User: I'm looking at a nanobody modelled against 7,8-dihydroneopterin aldolase from Bacteroidales, an enzyme of folate biosynthesis. The sequence may be one domain of it.
Target: MKTIEIALSDLHFHARHGVFKQENIVGNEFIVALNVRIPFTDGIDDDDLDATISYADLYDIIADEMKRPRKLLETVANDICLRICGKWPQILSGEITICKSTPPIPGITGSASVRLFF
Starting nanobody: QVQLQESGGGLVQPGGSLRLSCTASESIFNMPNMGWYRQISGKERELVARIIGEGGLLDYSDSVKGRFTITRDNTKNTVYLQMNSLKRGDTAVYYCNAYAVYGSDAEEIWGQGTQVTVSS

Modelled complex:
């Protein structure tokens, strides 16, 4: 079966996810990436908007879930994936990455991320 | 056209176990979402458990978490629901649900339902 991937990359959010109280008050910068795979259909050949998934609708779900602070990034990723797959049952598979740009780890010079495969 | 055939329902005492199965009747097509819903008498149909995507993301209702386990056998187009520690409140008609992906569309398919009764 022929498939197509729809992707959102380098989405920047200020959000208050984390296990430390200071993170929940001050917040942190997060970078999110999402891709979903759907069937390539005759509707796409016919330039039909209903044959695909709107990037704007995917973004709106991500943005909404990022507003609600959670302790675990795994929880955020899981909630996003459940909402997306509930709205578009034609999604065959996908991947979300949530990256905390400046994790509160002494001595760290990089970022920390969670990736959920579905 | 695809039909879902359910089995495994019945009468069980509180604390008992049942295993439901649901098999798609037709040749392989991608069914990324399969699962179980239930209808308690007088209520709307509600999610019990489902498997989402090729990666198998699991989604359980809070009322069954830790007691029910959903699994999938893609080689048999079959999904199973192991129901342990059954309670009287689990009495319901259990429906298999799947989304069959045909070309441009995802068709939602329901089984006819199987009765689960947890005796008093």
How does the starting design sit on the target?

Expert: Every statement about binding here is inferred from predicted structures, and nothing was measured. Residues are numbered sequentially along each chain.

In the computed pose, all three CDR loops touch the target. In CDR1, the binder's Pro32 rests against the target's Leu92, and Asn33 hydrogen-bonds to the backbone of Pro89. In CDR2, Leu57 sits among Cys81, Leu82 and Phe118, Ile52 meets Cys85, and Asp59 lies against Leu82. Glu54, also in CDR2, forms a salt bridge with Arg37, shares a backbone-to-backbone hydrogen bond with Leu92 and touches Ser93. CDR3 adds Tyr99 on Pro89, Val101 on Pro39, Ser104 on Thr41 and Ala106 on Gln90. Much of this surface is greasy, with exposed backbone between the nonpolar side chains.

User: Take that design as the first parent. Would N33R in CDR1, E54P in CDR2 and A106I in CDR3 together strengthen how the binder grips the target?

Expert: Yes, the triple variant is predicted to bind better, and it becomes the parent. Arg33 now hydrogen-bonds to the backbone of Cys85, Trp88 and Pro89, where Asn33 reached only Pro89. Pro54 gives up Glu54's salt bridge and backbone hydrogen bond but still touches Ser93. Ile106 trades Gln90 for Pro39. The likeliest reason is that the longer arginine reaches more of the backbone, though the three mutations aren't separated.

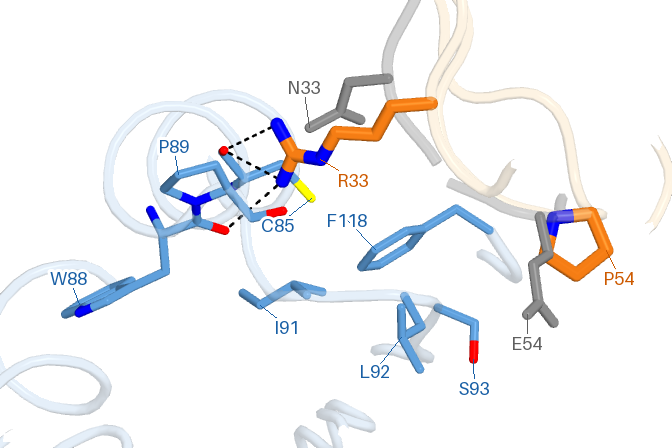
N33R and E54P beside the target's Cys85, Trp88, Pro89, Ile91, Leu92, Ser93 and Phe118, with old side chains gray, new ones orange and target residues blue. Each close-up shows one of several predicted models, with close polar atoms joined by dashes; some don't hold up in repeat predictions, and the text doesn't count them.

User: Next, P54N in CDR2 with S104N and D105T in CDR3. Would this variant bind the target less well than the parent?

Expert: Yes, far less well by prediction, so the parent stays. Asn54 loses proline's contact with Ser93, and Arg33, though unchanged, loses its hydrogen bond to the backbone of Pro89. Residue 104 has only light contact before and after, and residue 105 has none that is steady. The loss may come from polar asparagine suiting position 54 less well than proline, but the variant can't prove that.

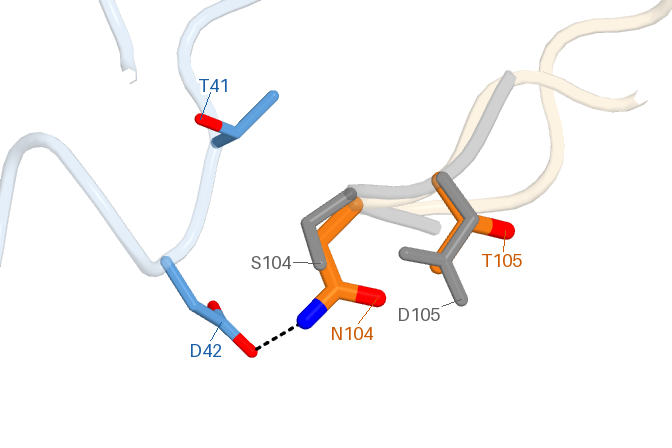
S104N and D105T near the target's Thr41 and Asp42, with the old binder laid onto the new pose.

User: Would F29D in CDR1 plus S104N in CDR3 hurt the binder's grip on the target?

Expert: No, the pair is predicted to improve it, and both mutations join the parent. Asn104 gains a hydrogen bond to the backbone of Lys2, where Ser104 only grazed Pro39, Phe40 and Thr41. Residue 29 has no steady target contact either way, so its share is unknown. Asparagine's larger polar side chain plausibly helps. This also suggests that S104N need not have been the problem in the previous variant.

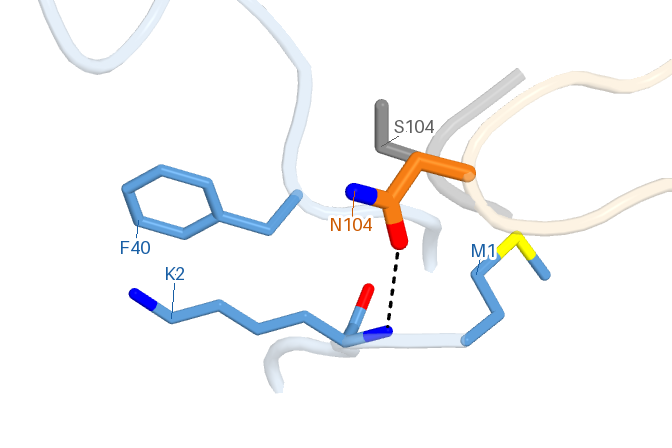
S104N near the target's Met1, Lys2 and Phe40.

User: I wonder if you could help me understand the effect of R33I in CDR1 and D105S in CDR3 on how well the binder recognises the target.

Expert: Recognition is predicted to suffer badly, and the parent is unchanged. Ile33 rests on Gly86 and Pro89 but makes none of Arg33's hydrogen bonds to the backbone of Cys85, Trp88 and Pro89. The binder also shifts: Pro32 leaves Leu92 for Pro89, and Leu57 loses Phe118. Asp105 had only a slight contact with Met1, and Ser105 has none that is steady. The probable reason is that isoleucine's side chain cannot hydrogen-bond, so that backbone goes unanswered.

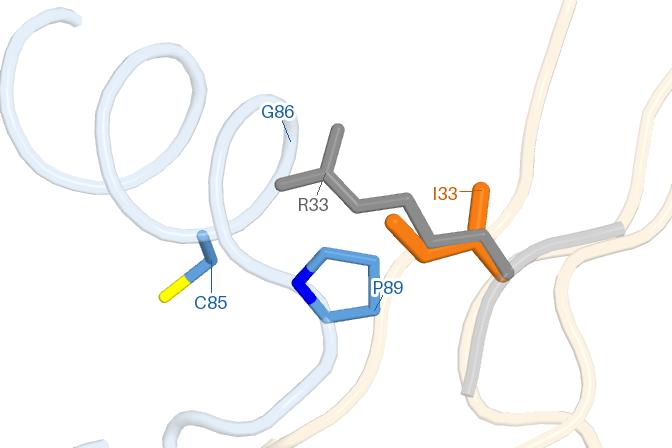
R33I near the target's Cys85, Gly86 and Pro89, with the old binder laid onto the new pose.

User: Would P54F in CDR2 together with I106S in CDR3 strengthen the binder's hold?

Expert: No, the hold is predicted to weaken greatly, and the parent stands. The model no longer places this variant with confidence, so there are no new contacts to compare. At stake are Pro54's contact with Ser93 and Ile106's with Pro39. Serine is small and polar, a poor stand-in for isoleucine against a proline, while phenylalanine may be too bulky at 54. Which matters more is unresolved.

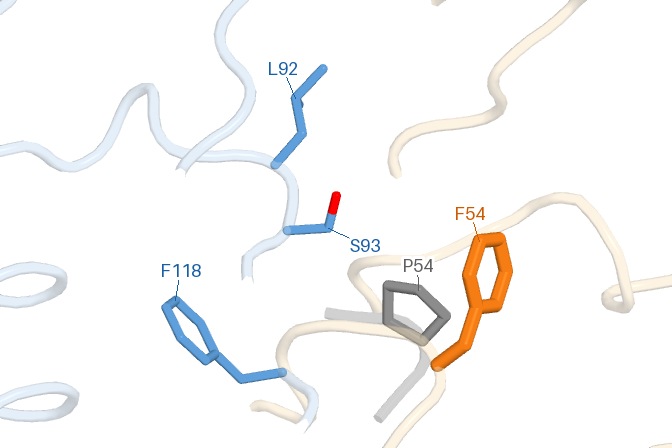
P54F near the target's Leu92, Ser93 and Phe118.

User: Now a single mutation in CDR2, L57F. Would it bind the target less well than the parent?

Expert: Yes, much less well by prediction, so Leu57 remains. In the parent it nestles against Cys81, Leu82, Cys85 and Phe118, and with Phe57 the predicted placement becomes unreliable. Because nothing else changes, the loss belongs to this mutation. Both side chains are nonpolar, so greasiness alone isn't enough; the larger aromatic ring probably doesn't fit the space leucine fills.

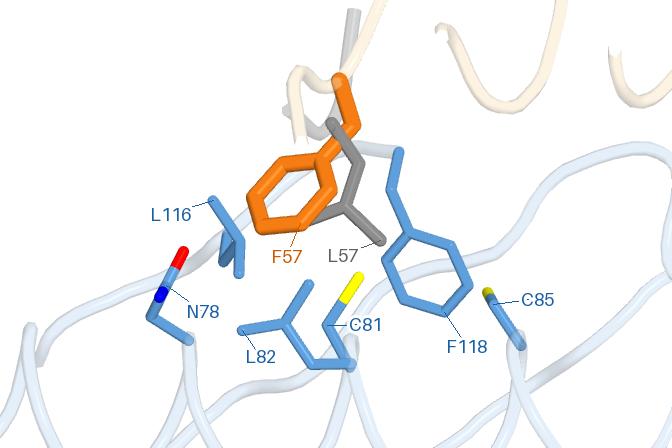
L57F near the target's Asn78, Cys81, Leu82, Cys85, Leu116 and Phe118.

User: Would P54M and D59V, both in CDR2, hurt the binder's grip?

Expert: Yes, the grip is predicted to weaken severely, and the parent is kept. Pro54 touches Ser93 and Asp59 lies against Leu82, but the variant has no dependable pose to show what replaces them. Valine removes a negative charge and methionine is far more flexible than proline. Either could contribute, and the contacts can't say which.

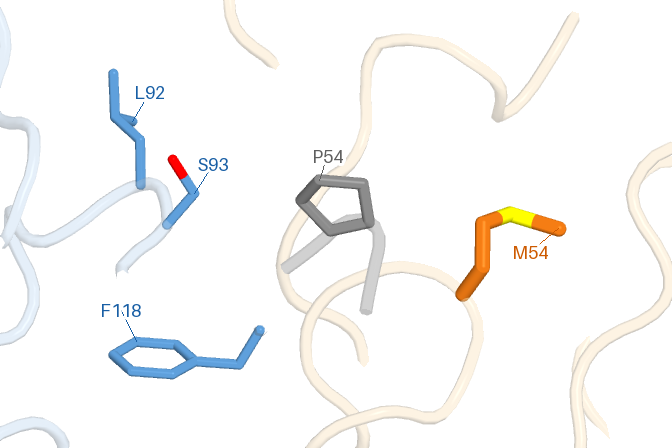
P54M near the target's Leu92, Ser93 and Phe118, with the variant laid onto the earlier design's pose.

User: Help me understand what R33S alone, in CDR1, does to recognition of the target.

Expert: Recognition is predicted to suffer greatly, so Arg33 stays in the parent. Arg33 hydrogen-bonds to the backbone of three target residues, Cys85, Trp88 and Pro89, and also lies against Cys85 and Pro89. With Ser33 the model finds no trustworthy placement. Serine is polar too, but it is probably too short to cover that stretch. Here the loss is due to position 33 alone.

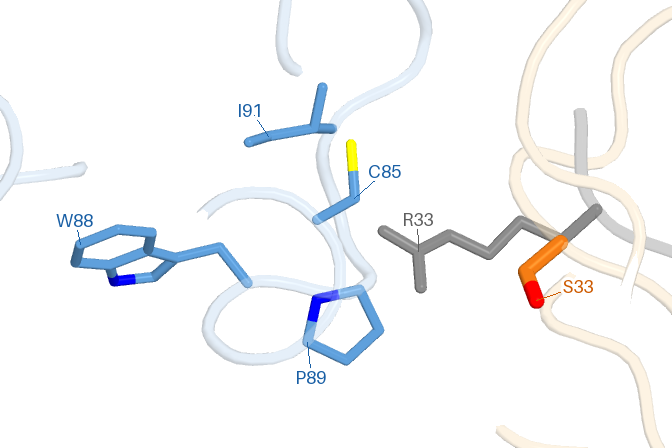
R33S near the target's Cys85, Trp88, Pro89 and Ile91.

User: What about R33N in CDR1 with R50Q and G53S in CDR2? Would that strengthen binding?

Expert: No, binding is predicted to be far weaker, and the parent doesn't change. Arg33 again gives up its place by the backbone of Cys85, Trp88 and Pro89. Arg50 makes only light contact with Cys85 and Gly86, and Gly53 with Leu92 and Phe118. The variant's pose is too uncertain to read. The shorter, uncharged Asn33 is a plausible cause, but this combination doesn't isolate it.

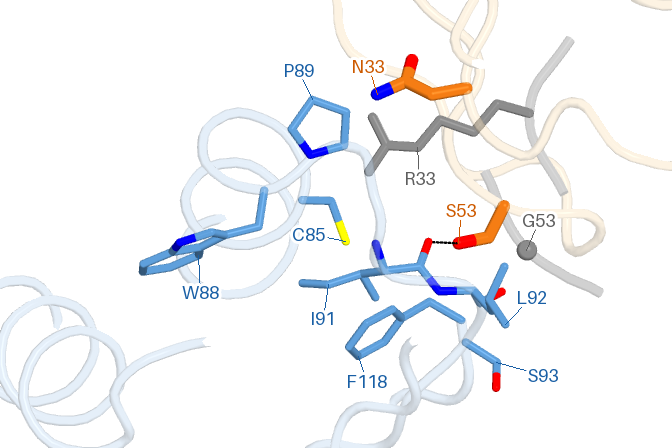
R33N and G53S near the target's Cys85, Trp88, Pro89, Ile91, Leu92, Ser93 and Phe118.

User: Would a variant with G55S and L57K, both in CDR2, bind less well than the parent?

Expert: Yes, far less well according to the prediction, and the parent remains as it is. Leu57 is the main contact at risk, since it touches Cys81, Leu82, Cys85 and Phe118, while Gly55 only brushes Phe117 and Phe118. No confident placement survives. Lysine would bring a positive charge into a largely nonpolar pocket, which is the likelier trouble, though G55S may add to it.

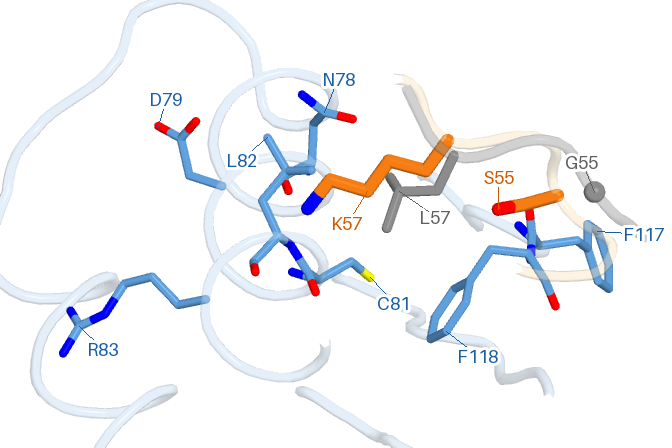
L57K and G55S near the target's Asn78, Asp79, Cys81, Leu82, Arg83, Phe117 and Phe118, with the variant laid onto the earlier design's pose.

User: Would R50Y and L57P in CDR2, with I106L in CDR3, hurt the grip?

Expert: Yes, the predicted loss is large, and the parent holds. Proline is smaller than leucine and constrains the backbone, so it may not fill the space Leu57 occupies among Cys81, Leu82, Cys85 and Phe118. Arg50 has only slight contact with Cys85 and Gly86, and Ile106 sits on Pro39. The new pose is unreliable, so the three effects can't be separated.

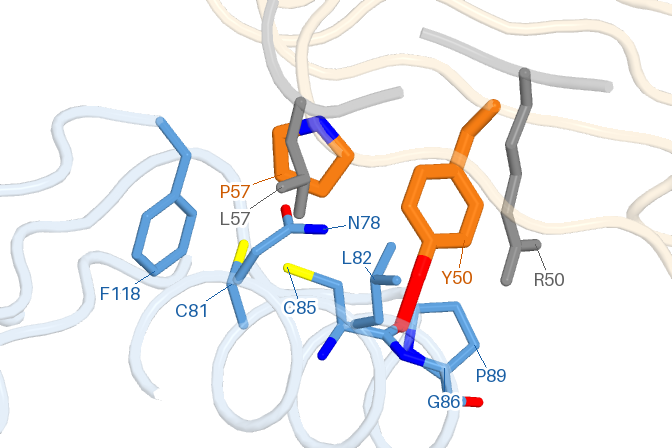
L57P and R50Y near the target's Asn78, Cys81, Leu82, Cys85, Gly86, Pro89 and Phe118.

User: I'd like to understand how P32D in CDR1, with P54Y and L58V in CDR2, affects recognition.

Expert: Recognition is predicted to be much poorer, and the parent is retained. Pro32 rests on Leu92, Pro54 on Ser93, and Leu58 lightly meets Leu82. None of the replacements can be placed confidently. One plausible reason is that P32D sets a charged side chain against nonpolar Leu92, but the other two mutations may share the blame.

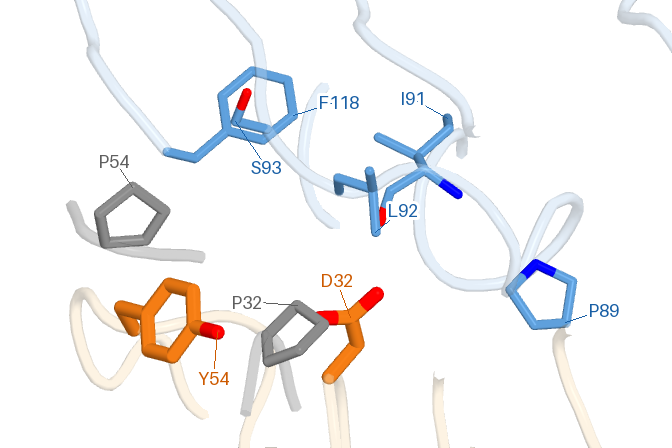
P32D and P54Y near the target's Pro89, Ile91, Leu92, Ser93 and Phe118.

User: Would G56S and L57R, side by side in CDR2, strengthen the binder's grip?

Expert: No, they are predicted to weaken it sharply, so neither is adopted. Gly56 has only a glancing contact with Phe118, whereas Leu57 has its full set with Cys81, Leu82, Cys85 and Phe118. The model can't settle on a pose. As with lysine, a long, charged arginine probably suits this greasy site poorly, though G56S came with it.

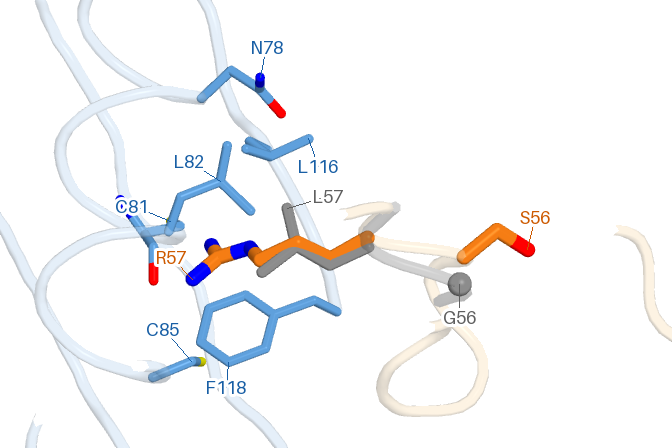
L57R and G56S near the target's Asn78, Cys81, Leu82, Cys85, Leu116 and Phe118, with the variant laid onto the earlier design's pose.

User: Would R50L, G53I and L58P, all in CDR2, bind less well than the parent?

Expert: Yes, the variant is predicted to bind far less well, and the parent stays put. All three positions have only light contacts: Arg50 with Cys85 and Gly86, Gly53 with Leu92 and Phe118, and Leu58 with Leu82. Those contacts don't explain so large a loss. Replacing a glycine and introducing a proline could disturb the loop's shape, but that is a guess, since no reliable pose emerges.

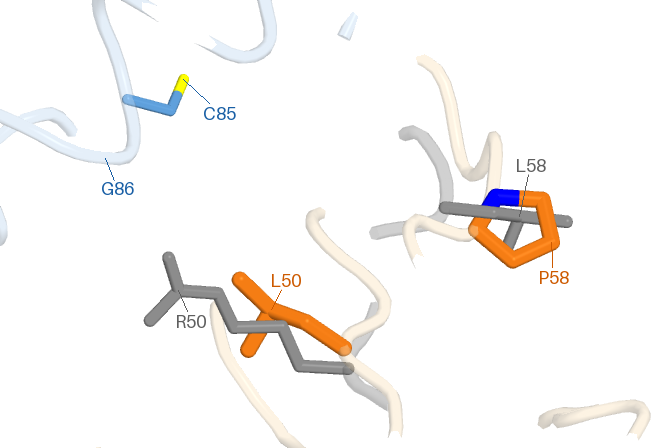
R50L and L58P near the target's Cys85 and Gly86, with the variant laid onto the earlier design's pose.

User: And R33N by itself, in CDR1: would it hurt the grip?

Expert: Yes, binding is predicted to weaken greatly, so Arg33 is kept. Asn33 makes only faint contact with Cys85 and Pro89, and all of Arg33's backbone hydrogen bonds are gone. Asn104 also loses its hydrogen bond to the backbone of Lys2. Val101 gains contact with Pro39 and Ile106 with Gln90, evidently too little to compensate. Asparagine's shorter reach is the likely reason, and this time no other mutation clouds the result.

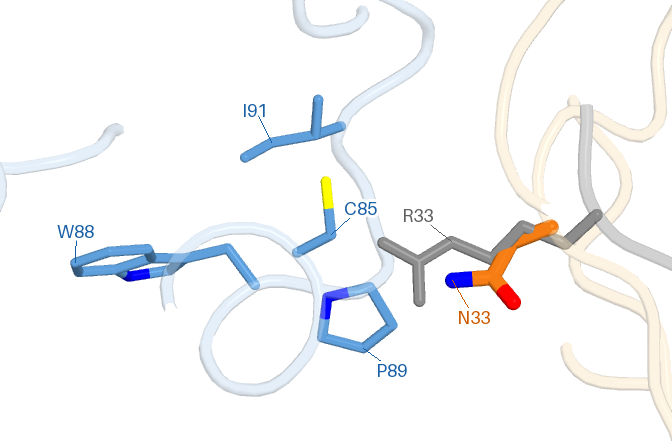
R33N near the target's Cys85, Trp88, Pro89 and Ile91.

User: How do I52F and P54A in CDR2, with G103M in CDR3, change recognition?

Expert: Recognition is predicted to worsen, though less drastically than with R33N, and the parent is unchanged. Phe52 touches more of the target than Ile52 did, adding Leu82 and Gly86 to Cys85, and Met103 gains a backbone-to-backbone hydrogen bond with Asp42. But Ala54 loses Ser93, and the pose shifts so that Arg33 hydrogen-bonds to the backbone of Gly86 instead of Cys85, Trp88 and Pro89. That lost arginine network probably outweighs the gains; which mutation causes the shift is unclear.

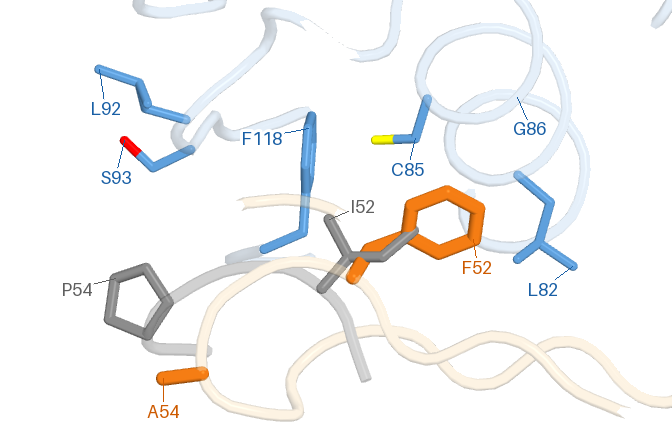
I52F and P54A near the target's Leu82, Cys85, Gly86, Leu92, Ser93 and Phe118.

User: Would Y99H in CDR3 strengthen how the binder holds the target?

Expert: Yes, it is predicted to bind better, and His99 enters the parent. Tyr99 touched Pro89 in the starting design but has no steady contact in the current parent; His99 makes a slight one with Pro89. That small change hardly explains the improvement, so the reason stays open.

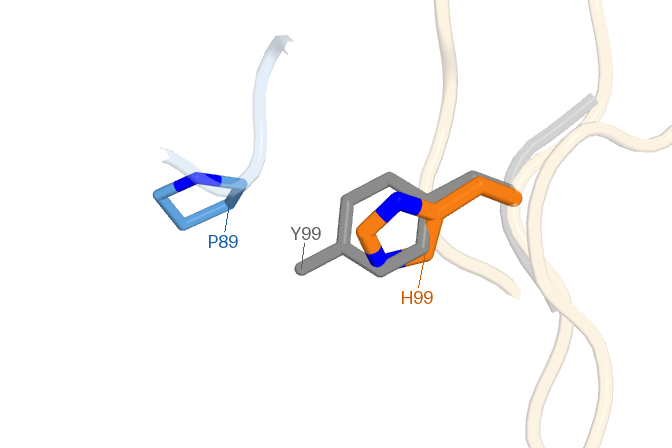
Y99H near the target's Pro89.

User: Which design is the overall best, then?

Expert: It is this last variant, predicted to bind far better than the starting design. It carries F29D, N33R, E54P, Y99H, S104N and A106I.
Final nanobody: QVQLQESGGGLVQPGGSLRLSCTASESIDNMPRMGWYRQISGKERELVARIIGPGGLLDYSDSVKGRFTITRDNTKNTVYLQMNSLKRGDTAVYYCNAHAVYGNDIEEIWGQGTQVTVSS

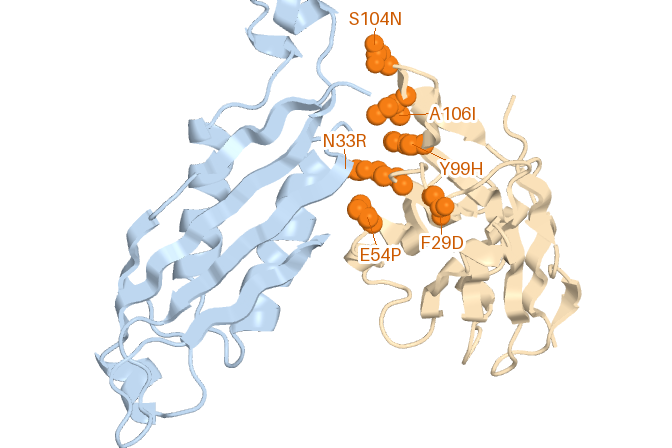
The whole final complex, with the target pale blue, the binder pale orange and the side chains that differ from the start shown as orange spheres.

User: So what does this target want from a binder?

Expert: The predictions favor two anchors above all. At position 33 they favor arginine, long enough to hydrogen-bond to the backbone of the target's Cys85, Trp88 and Pro89. Serine and asparagine each fail there alone, and isoleucine fails alongside another mutation. At position 57 they favor leucine, set among Cys81, Leu82, Cys85 and Phe118. Phenylalanine alone is predicted to cost a great deal, and lysine, arginine and proline all appear in much weaker variants.

Around these anchors, compact nonpolar side chains look best: Pro32 on Leu92, Ile52 on Cys85, Pro54 on Ser93 and Phe118, Val101 on Met1, and Ile106 on Met1, Pro39 and Leu92. Asparagine, phenylalanine, methionine, tyrosine and alanine at 54 all come in losing combinations, so keeping proline is sensible but not proven. The same doubt covers changes at 32, 52, 59 and 106, and at the lightly touching CDR2 positions 50, 53, 55, 56 and 58. Asn104 and His99 come with predicted gains, though only His99 is tested alone.

What to avoid, then, is shortening Arg33, or putting charge or extra bulk in place of Leu57. A new contact elsewhere is a poor trade if it pulls Arg33 off that backbone.